# Fitting a nanobody to a DUF960 protein

The site on this DUF960 domain-containing protein from Sporomusaceae poses a mixed chemical problem. A strand offers backbone hydrogen bonds, the neighbouring helices expose nonpolar side chains, and acidic residues lie around them. A binder must cover the greasy surface without stranding polar groups away from water.

Target sequence: MFTSKWYATRGIATEVGLDIQLTLWSMIDKRKKIGIEVDYLQVFELSINSKDGISVQKVIHRQECPPAIATYFLPIIETPIEMTIWAMDSEEYCMMLLPEEY

Starting nanobody (VHH): EVQLVESGGGLVQAGGSLRLFCAASGFTFSDYNMAWLRQAPGKRREWVAVINSKGKTYYADSVKDRFTISRDNAKNTVSLQMNSLKPEDTAIYFCAAGSSNSFSLGEKSAHWGQGTQVTVSS

Computed backbone of the complex, before any changes:
């Protein structure tokens, strides 16, 4: 799972910074490395965590089968955003996309 | 001083091919993620292809199976082979570099070249 070439839709290519995208891909690799079986659909819920005037990118990384959830706070992200992003494994390739682009 | 210099842009007919090059200096090239982005007139900049420091590649779907990013760590260059070019590929193409230690291809922290124009005529 998630071993083929990785692609992104135009929506991802225009709306999501490369720092965010590379970090999301690395979360999938981390899930594999800690021994959790990865589902064909990885869901990233991006939100902005604001405290004392400081905004930090929050990401909830979830999958259904097997159920897994991880929460990240990413101060290295320069421009935090709010959206839902999917990464889907096909046999031939992997795609990062917005849910409305499915 | 970090420098990225793009070359290889030009005018090409639809269906044609072009190869872009980016020469890098002023940093340890093998430790950096490299990217190509493009911006057409009146549109937002979009990323096109990334090659990380370990050689893994990532592409925008719009260029799938037509563009190939590669790097030469011995020559400190990254290139973009563009095949089956379409008029919608017309844009200024930019090379960018971000340290792999920080996942740094953020717009502000990345290093940018000046861009090279690619024009695809119908």
């Amino acid at each position: 799972m998630f071993t083929s070439k990785w692609y992104a839709t135009r929506g991802i290519a225009t709306e999501v910074g490369l720092d965010i995208q590379l970090t999301l891909w690395s979360m999938i690799d981390k899930r594999k490395k800690i021994g959790i079986e990865v589902d064909y659909l990885q869901v990233f819920e991006l939100s902005i965590n604001s405290k004392d005037g400081i905004s930090v990118q929050k990401v909830i990384h979830r999958q259904e089968c097997p159920p897994a959830i991880a929460t990240y706070f990413l101060p290295i992200i320069e421009t935090p955003i709010e959206m839902t992003i999917w990464a889907m494994d096909s046999e031939e390739y992997c795609m990062m996309l917005l849910p409305e682009e499915y | 001083e970090v420098q990225l210099v793009e070359s290889g842009g030009g005018l090409v007919q639809a269906g044609g091919s072009l190869r872009l090059f980016c020469a890098a200096s002023g940093f340890t090239f093998s430790d950096y993620n490299m990217a190509w982005l493009r911006q057409a007139p009146g549109k937002r900049r979009e990323w096109v292809a990334v090659i990380n420091s370990k050689g893994k590649t990532y592409y925008a779907d719009s260029v799938k199976d037509r563009f190939t990013i590669s790097r030469d760590n011995a020559k400190n260059t990254v290139s973009l082979q563009m095949n089956s070019l379409k008029p919608e590929d017309t844009a200024i193409y930019f090379c960018a570099a971000g340290s792999s230690n920080s996942f740094s291809l953020g717009e502000k922290s990345a290093h940018w070249g000046q861009g090279t124009q690619v024009t695809v005529s119908s």

Numbering is sequential along each chain and follows no antibody scheme. All structures and binding outcomes here are computed, not measured.

The starting nanobody is the first working design, the variant that each round edits and is compared with. Its CDR2 pairs with the target strand at Trp6 and Ala8, while its CDR3 reaches target Leu18, Ile76 and Glu78.

## Round 1: V50I/E107R

The V50I/E107R variant is predicted to bind far less tightly than the working design. Before the edits, CDR2 Val50 rests against target Leu18 and Leu22, and the backbone of CDR3 Glu107 hydrogen-bonds to target Glu78. The larger isoleucine may crowd the leucines, but the variant has no reliable modelled placement to confirm this.

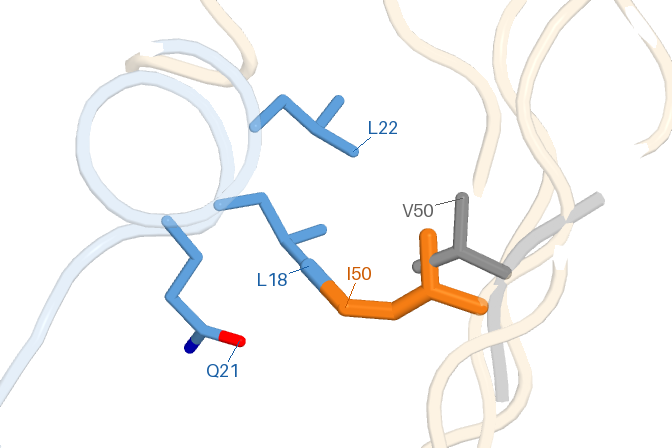
V50I beside target Leu18, Gln21 and Leu22, with the old side chain gray, the new one orange and target residues blue. Each close-up shows one of several predicted models, with close polar atoms joined by dashes; the discussion ignores those that don't recur across predictions.

## Round 2: L105I/K108Y

The binder bearing L105I/K108Y is expected to underperform the working design badly. In CDR3, Leu105 meets target Leu18, while Lys108 lies against target Glu78 and bonds to it through the backbone. Altered branching or the lost positive charge could be responsible.

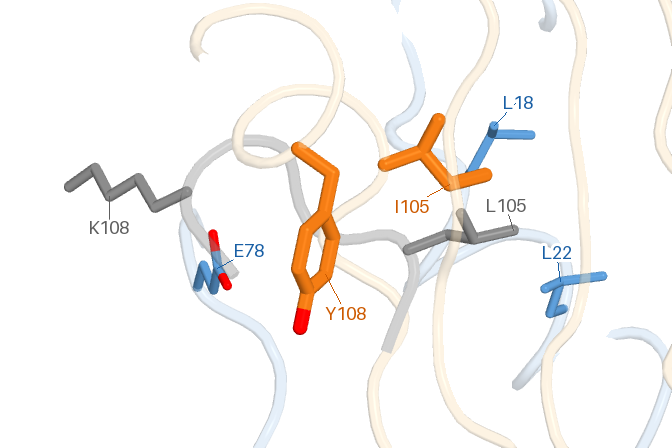
L105I/K108Y overlaid on the working design's pose, with target Leu18, Leu22 and Glu78.

## Round 3: K56Y/Y58F

When K56Y/Y58F is applied, predicted binding weakens sharply. Both original CDR2 residues touch target Trp6, and Tyr58 also reaches target Leu22 and Trp25. The edits remove a charge and the Tyr58 hydroxyl together, so their costs cannot be separated.

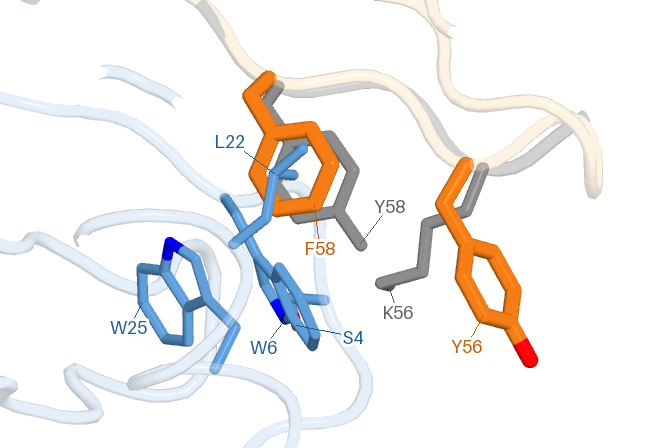
K56Y/Y58F with target Ser4, Trp6, Leu22 and Trp25.

## Round 4: Y58I/G106D

The Y58I/G106D variant is modelled as binding less tightly than the working design. Isoleucine probably cannot cover target Trp6, Leu22 and Trp25 as the tyrosine ring does. CDR3 Gly106 only grazes target Asp19 and Glu78, and where its replacement would sit is uncertain.

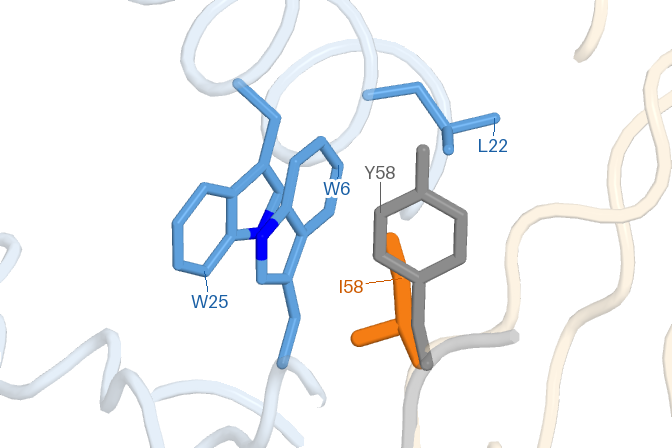
Y58I with target Trp6, Leu22 and Trp25.

## Round 5: F103Y/G106Y

The binder bearing F103Y/G106Y is predicted to fall short of the working design. CDR3 Phe103 lies against target Ser26 and Ile76. A hydroxyl there and a whole ring at position 106 may be hard to accommodate, though no dependable structure shows a clash.

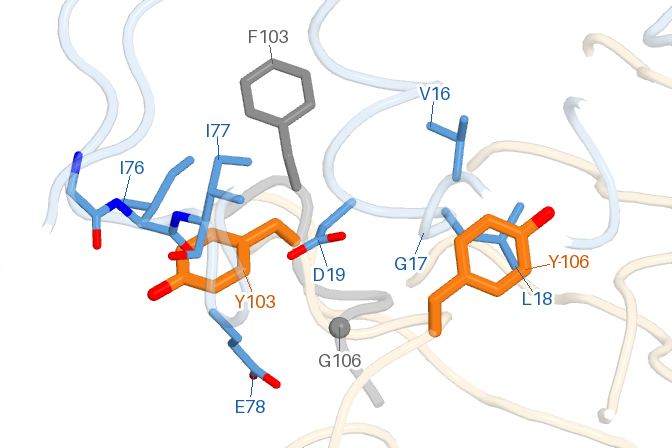
F103Y/G106Y overlaid on the working design's pose, near target Leu18, Asp19, Ile76 and Glu78.

## Round 6: N33V/F103H

With N33V/F103H applied, binding is expected to weaken. CDR1 Asn33 makes only glancing contact with target Leu22, and histidine puts a more polar ring where Phe103 meets target Ser26 and Ile76. These contacts do not settle the cause.

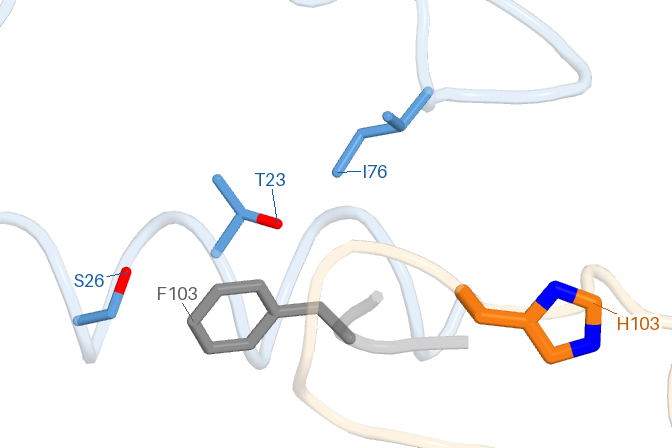
F103H superimposed on the working design's pose, with target Thr23, Ser26 and Ile76.

## Round 7: L105T/G106H

The L105T/G106H variant is computed to bind much less tightly than the working design. Threonine is shorter and more polar than leucine, so it may cover target Leu18 poorly. Histidine adds bulk next door, with an unknown share in the loss.

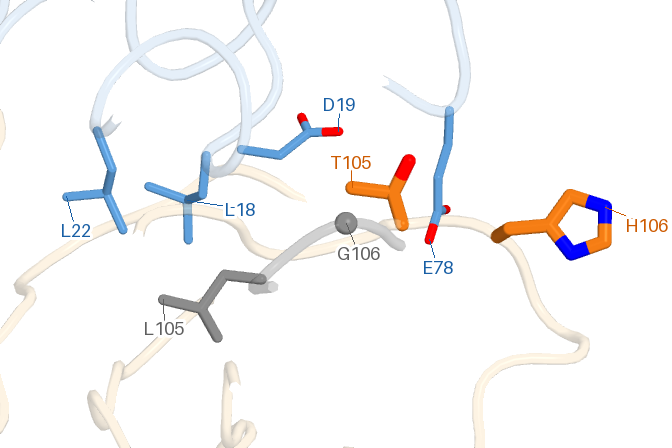
L105T/G106H overlaid on the working design's pose, with target Leu18, Asp19, Leu22 and Glu78.

## Round 8: K56G/S109V

The binder bearing K56G/S109V trails the working design by a wide predicted margin. Glycine removes the side chain that meets target Trp6, and valine removes the hydroxyl with which CDR3 Ser109 bonds to target Glu78. Either loss could matter.

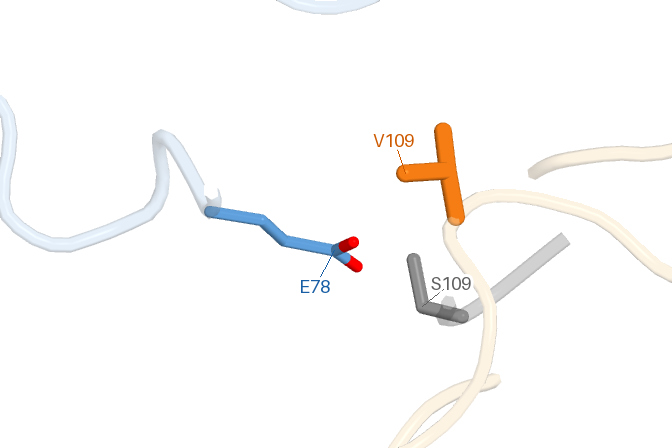
S109V superimposed on the working design's pose, beside target Glu78.

## Round 9: N33R/L105D

When N33R/L105D is applied, modelled binding weakens greatly. The original residues sit by target Leu22 and Leu18, respectively. Burying charges against leucines is costly, which is a plausible explanation, although the variant's placement is unresolved.

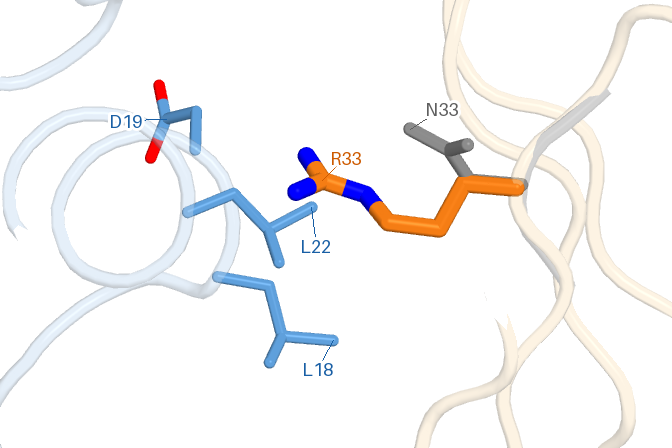
N33R overlaid on the working design's pose, with target Leu18, Asp19 and Leu22.

## Round 10: F103H

The F103H variant is predicted to bind far less tightly than the working design. Tested alone, histidine appears a poor substitute for phenylalanine beside target Ser26 and Ile76. The milder loss in round 6 hints that N33V partly compensates, for reasons the contacts do not reveal.

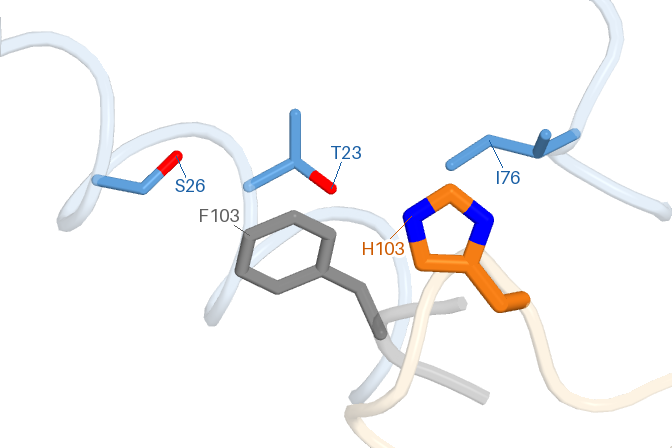
F103H overlaid on the working design's pose, near target Thr23, Ser26 and Ile76.

## Round 11: G106D/K108D

The binder bearing G106D/K108D is expected to fare much worse than the working design. Both new carboxylates enter a loop facing target Asp19 and Glu78. Reversing the charge of binder Lys108 beside that glutamate is a likely penalty, but it is not tested alone.

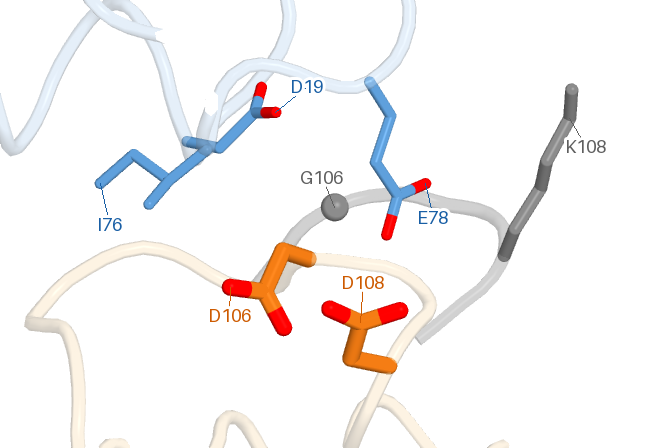
G106D/K108D superimposed on the working design's pose, with target Asp19, Ile76 and Glu78.

## Round 12: L105H

With L105H applied, predicted binding drops steeply, and the starting sequence remains the working design. A polar ring replaces the leucine that touches target Leu18. Together with the isoleucine, threonine and aspartate variants, this suggests that both leucine's shape and its nonpolar character matter.

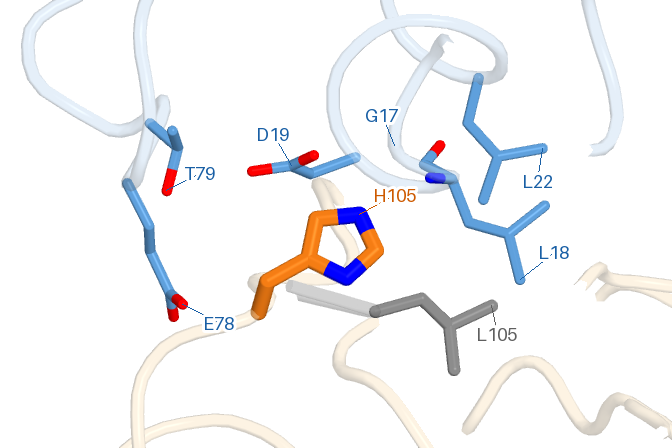
L105H overlaid on the working design's pose, near target Leu18, Asp19, Leu22 and Glu78.

## Round 13: K56R

The K56R variant is predicted to bind more tightly than the working design. Lysine touches only target Trp6. Arginine keeps that contact, adds target Thr3, and hydrogen-bonds to the target backbone at Phe2 and Ser4. Its broad guanidinium group, with several donors, probably suits this loop.

Elsewhere, binder Tyr58 gains contact with target Tyr7, Ala8 and Leu18. In the framework, Leu37 leaves target Leu18, Arg44 loses its salt bridge to target Glu15, and Arg38 escapes the like charge of target Arg10. K56R is carried forward.

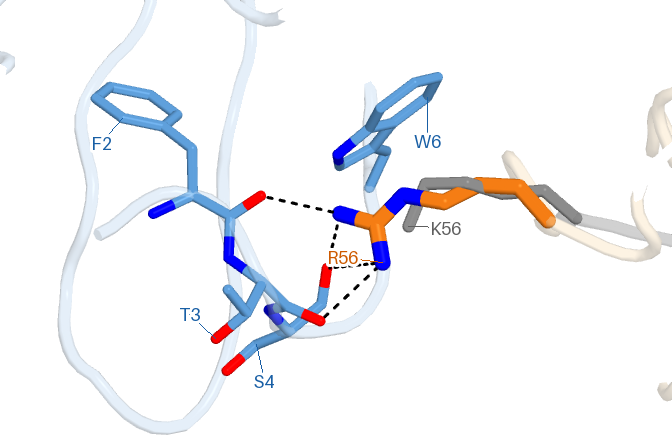
K56R with target Phe2, Thr3, Ser4 and Trp6.

## Round 14: N52T/F103N

The binder bearing N52T/F103N is expected to outperform the working design. CDR2 position 52 has no persistent target contact before or after. Phe103, by now touching only target Ser26, gives way to an asparagine against target Leu22. A ring therefore seems dispensable here, though the contacts do not clearly explain the gain. Both edits are kept.

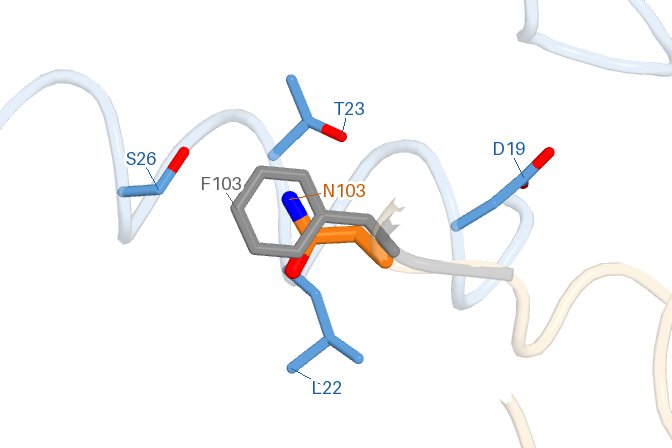
F103N with target Asp19, Leu22, Thr23 and Ser26.

## Round 15: Y58L/S109R

When Y58L/S109R is applied, computed binding weakens. Leucine retains tyrosine's contacts with target Trp6, Tyr7 and Trp25, but loses Ala8, Leu18, Gln21 and Leu22, along with hydrogen bonds to Gln21 and Trp25.

Binder Arg109 trades serine's side-chain bond to target Glu78 for one to the backbone of target Ile76 and leans on both residues, while binder Asn103 gains contact with target Asp19. These additions apparently cannot repay the lost tyrosine, and neither edit is kept.

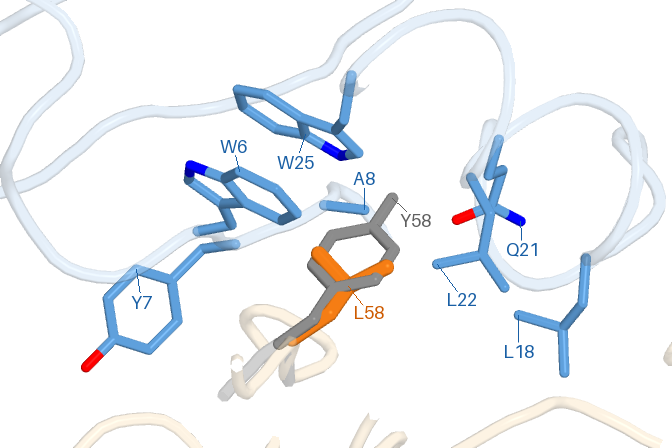
Y58L with target Trp6, Tyr7, Ala8, Leu18, Gln21, Leu22 and Trp25.

## Round 16: K54D/G106E

The K54D/G106E variant is predicted to bind far more tightly than the working design. CDR2 position 54 makes no lasting target contact in either form. Where Gly106 hardly reaches the target, glutamate lies against target Asp19 and hydrogen-bonds to the backbone of Leu18 and Asp19. Backbone amides at the start of a helix welcome a carboxylate, which may outweigh the repulsion from Asp19.

Binder Ser104 and the Leu105 backbone also gain bonds to target Asp19, and binder Arg56 forms a salt bridge with target Asp29. Binder Lys108 and Ser109 lose their backbone bonds to target Glu78, and Lys108 its close packing there. Both edits are kept, and neither can take sole credit.

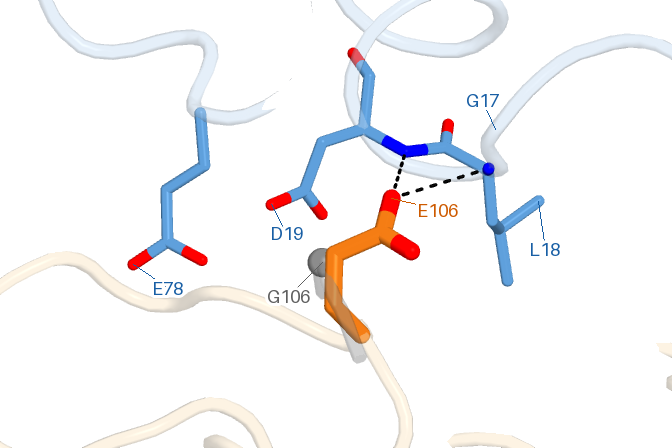
G106E with target Gly17, Leu18, Asp19 and Glu78.

## What this target asks of a binder

The highest-ranked variant carries N52T/K54D/K56R/F103N/G106E. Its interface is modelled with confidence, and its predicted binding is far better than that of the starting nanobody.

Final sequence: EVQLVESGGGLVQAGGSLRLFCAASGFTFSDYNMAWLRQAPGKRREWVAVITSDGRTYYADSVKDRFTISRDNAKNTVSLQMNSLKPEDTAIYFCAAGSSNSNSLEEKSAHWGQGTQVTVSS

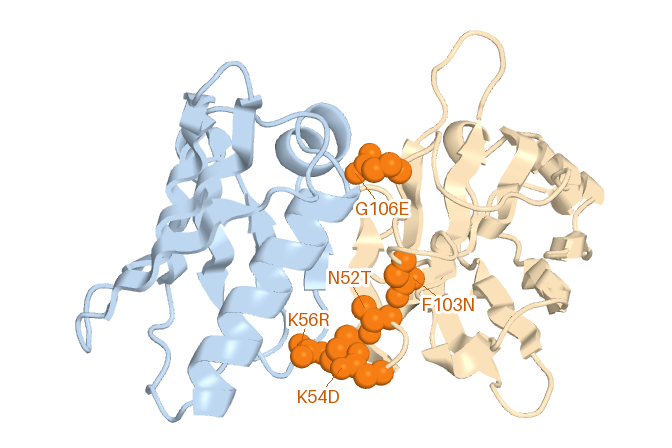
The whole final complex, with the target pale blue, the binder pale orange and side chains that differ from the start as orange spheres.

The predictions favor a binder whose Thr57, Tyr59 and Asp61 pair backbone to backbone with target Trp6 and Ala8, while nonpolar Trp47, Val50 and Leu105 surround target Leu18. Binder position 58 is best served by tyrosine, whose ring spans strand and helix and whose hydroxyl reaches target Gln21.

Around this core, they favor arginine at binder position 56, facing target Phe2, Trp6 and Asp29, and lysine at 108, forming a salt bridge with target Glu78. Glutamate at 106, tested together with Asp54, suits the target backbone at Leu18 and Asp19.

The clearest choices to avoid are histidine at binder positions 103 and 105. Paired edits also argue, less directly, against any other tested replacement of Leu105 or Tyr58, and against removing the positive charge at 56 or 108.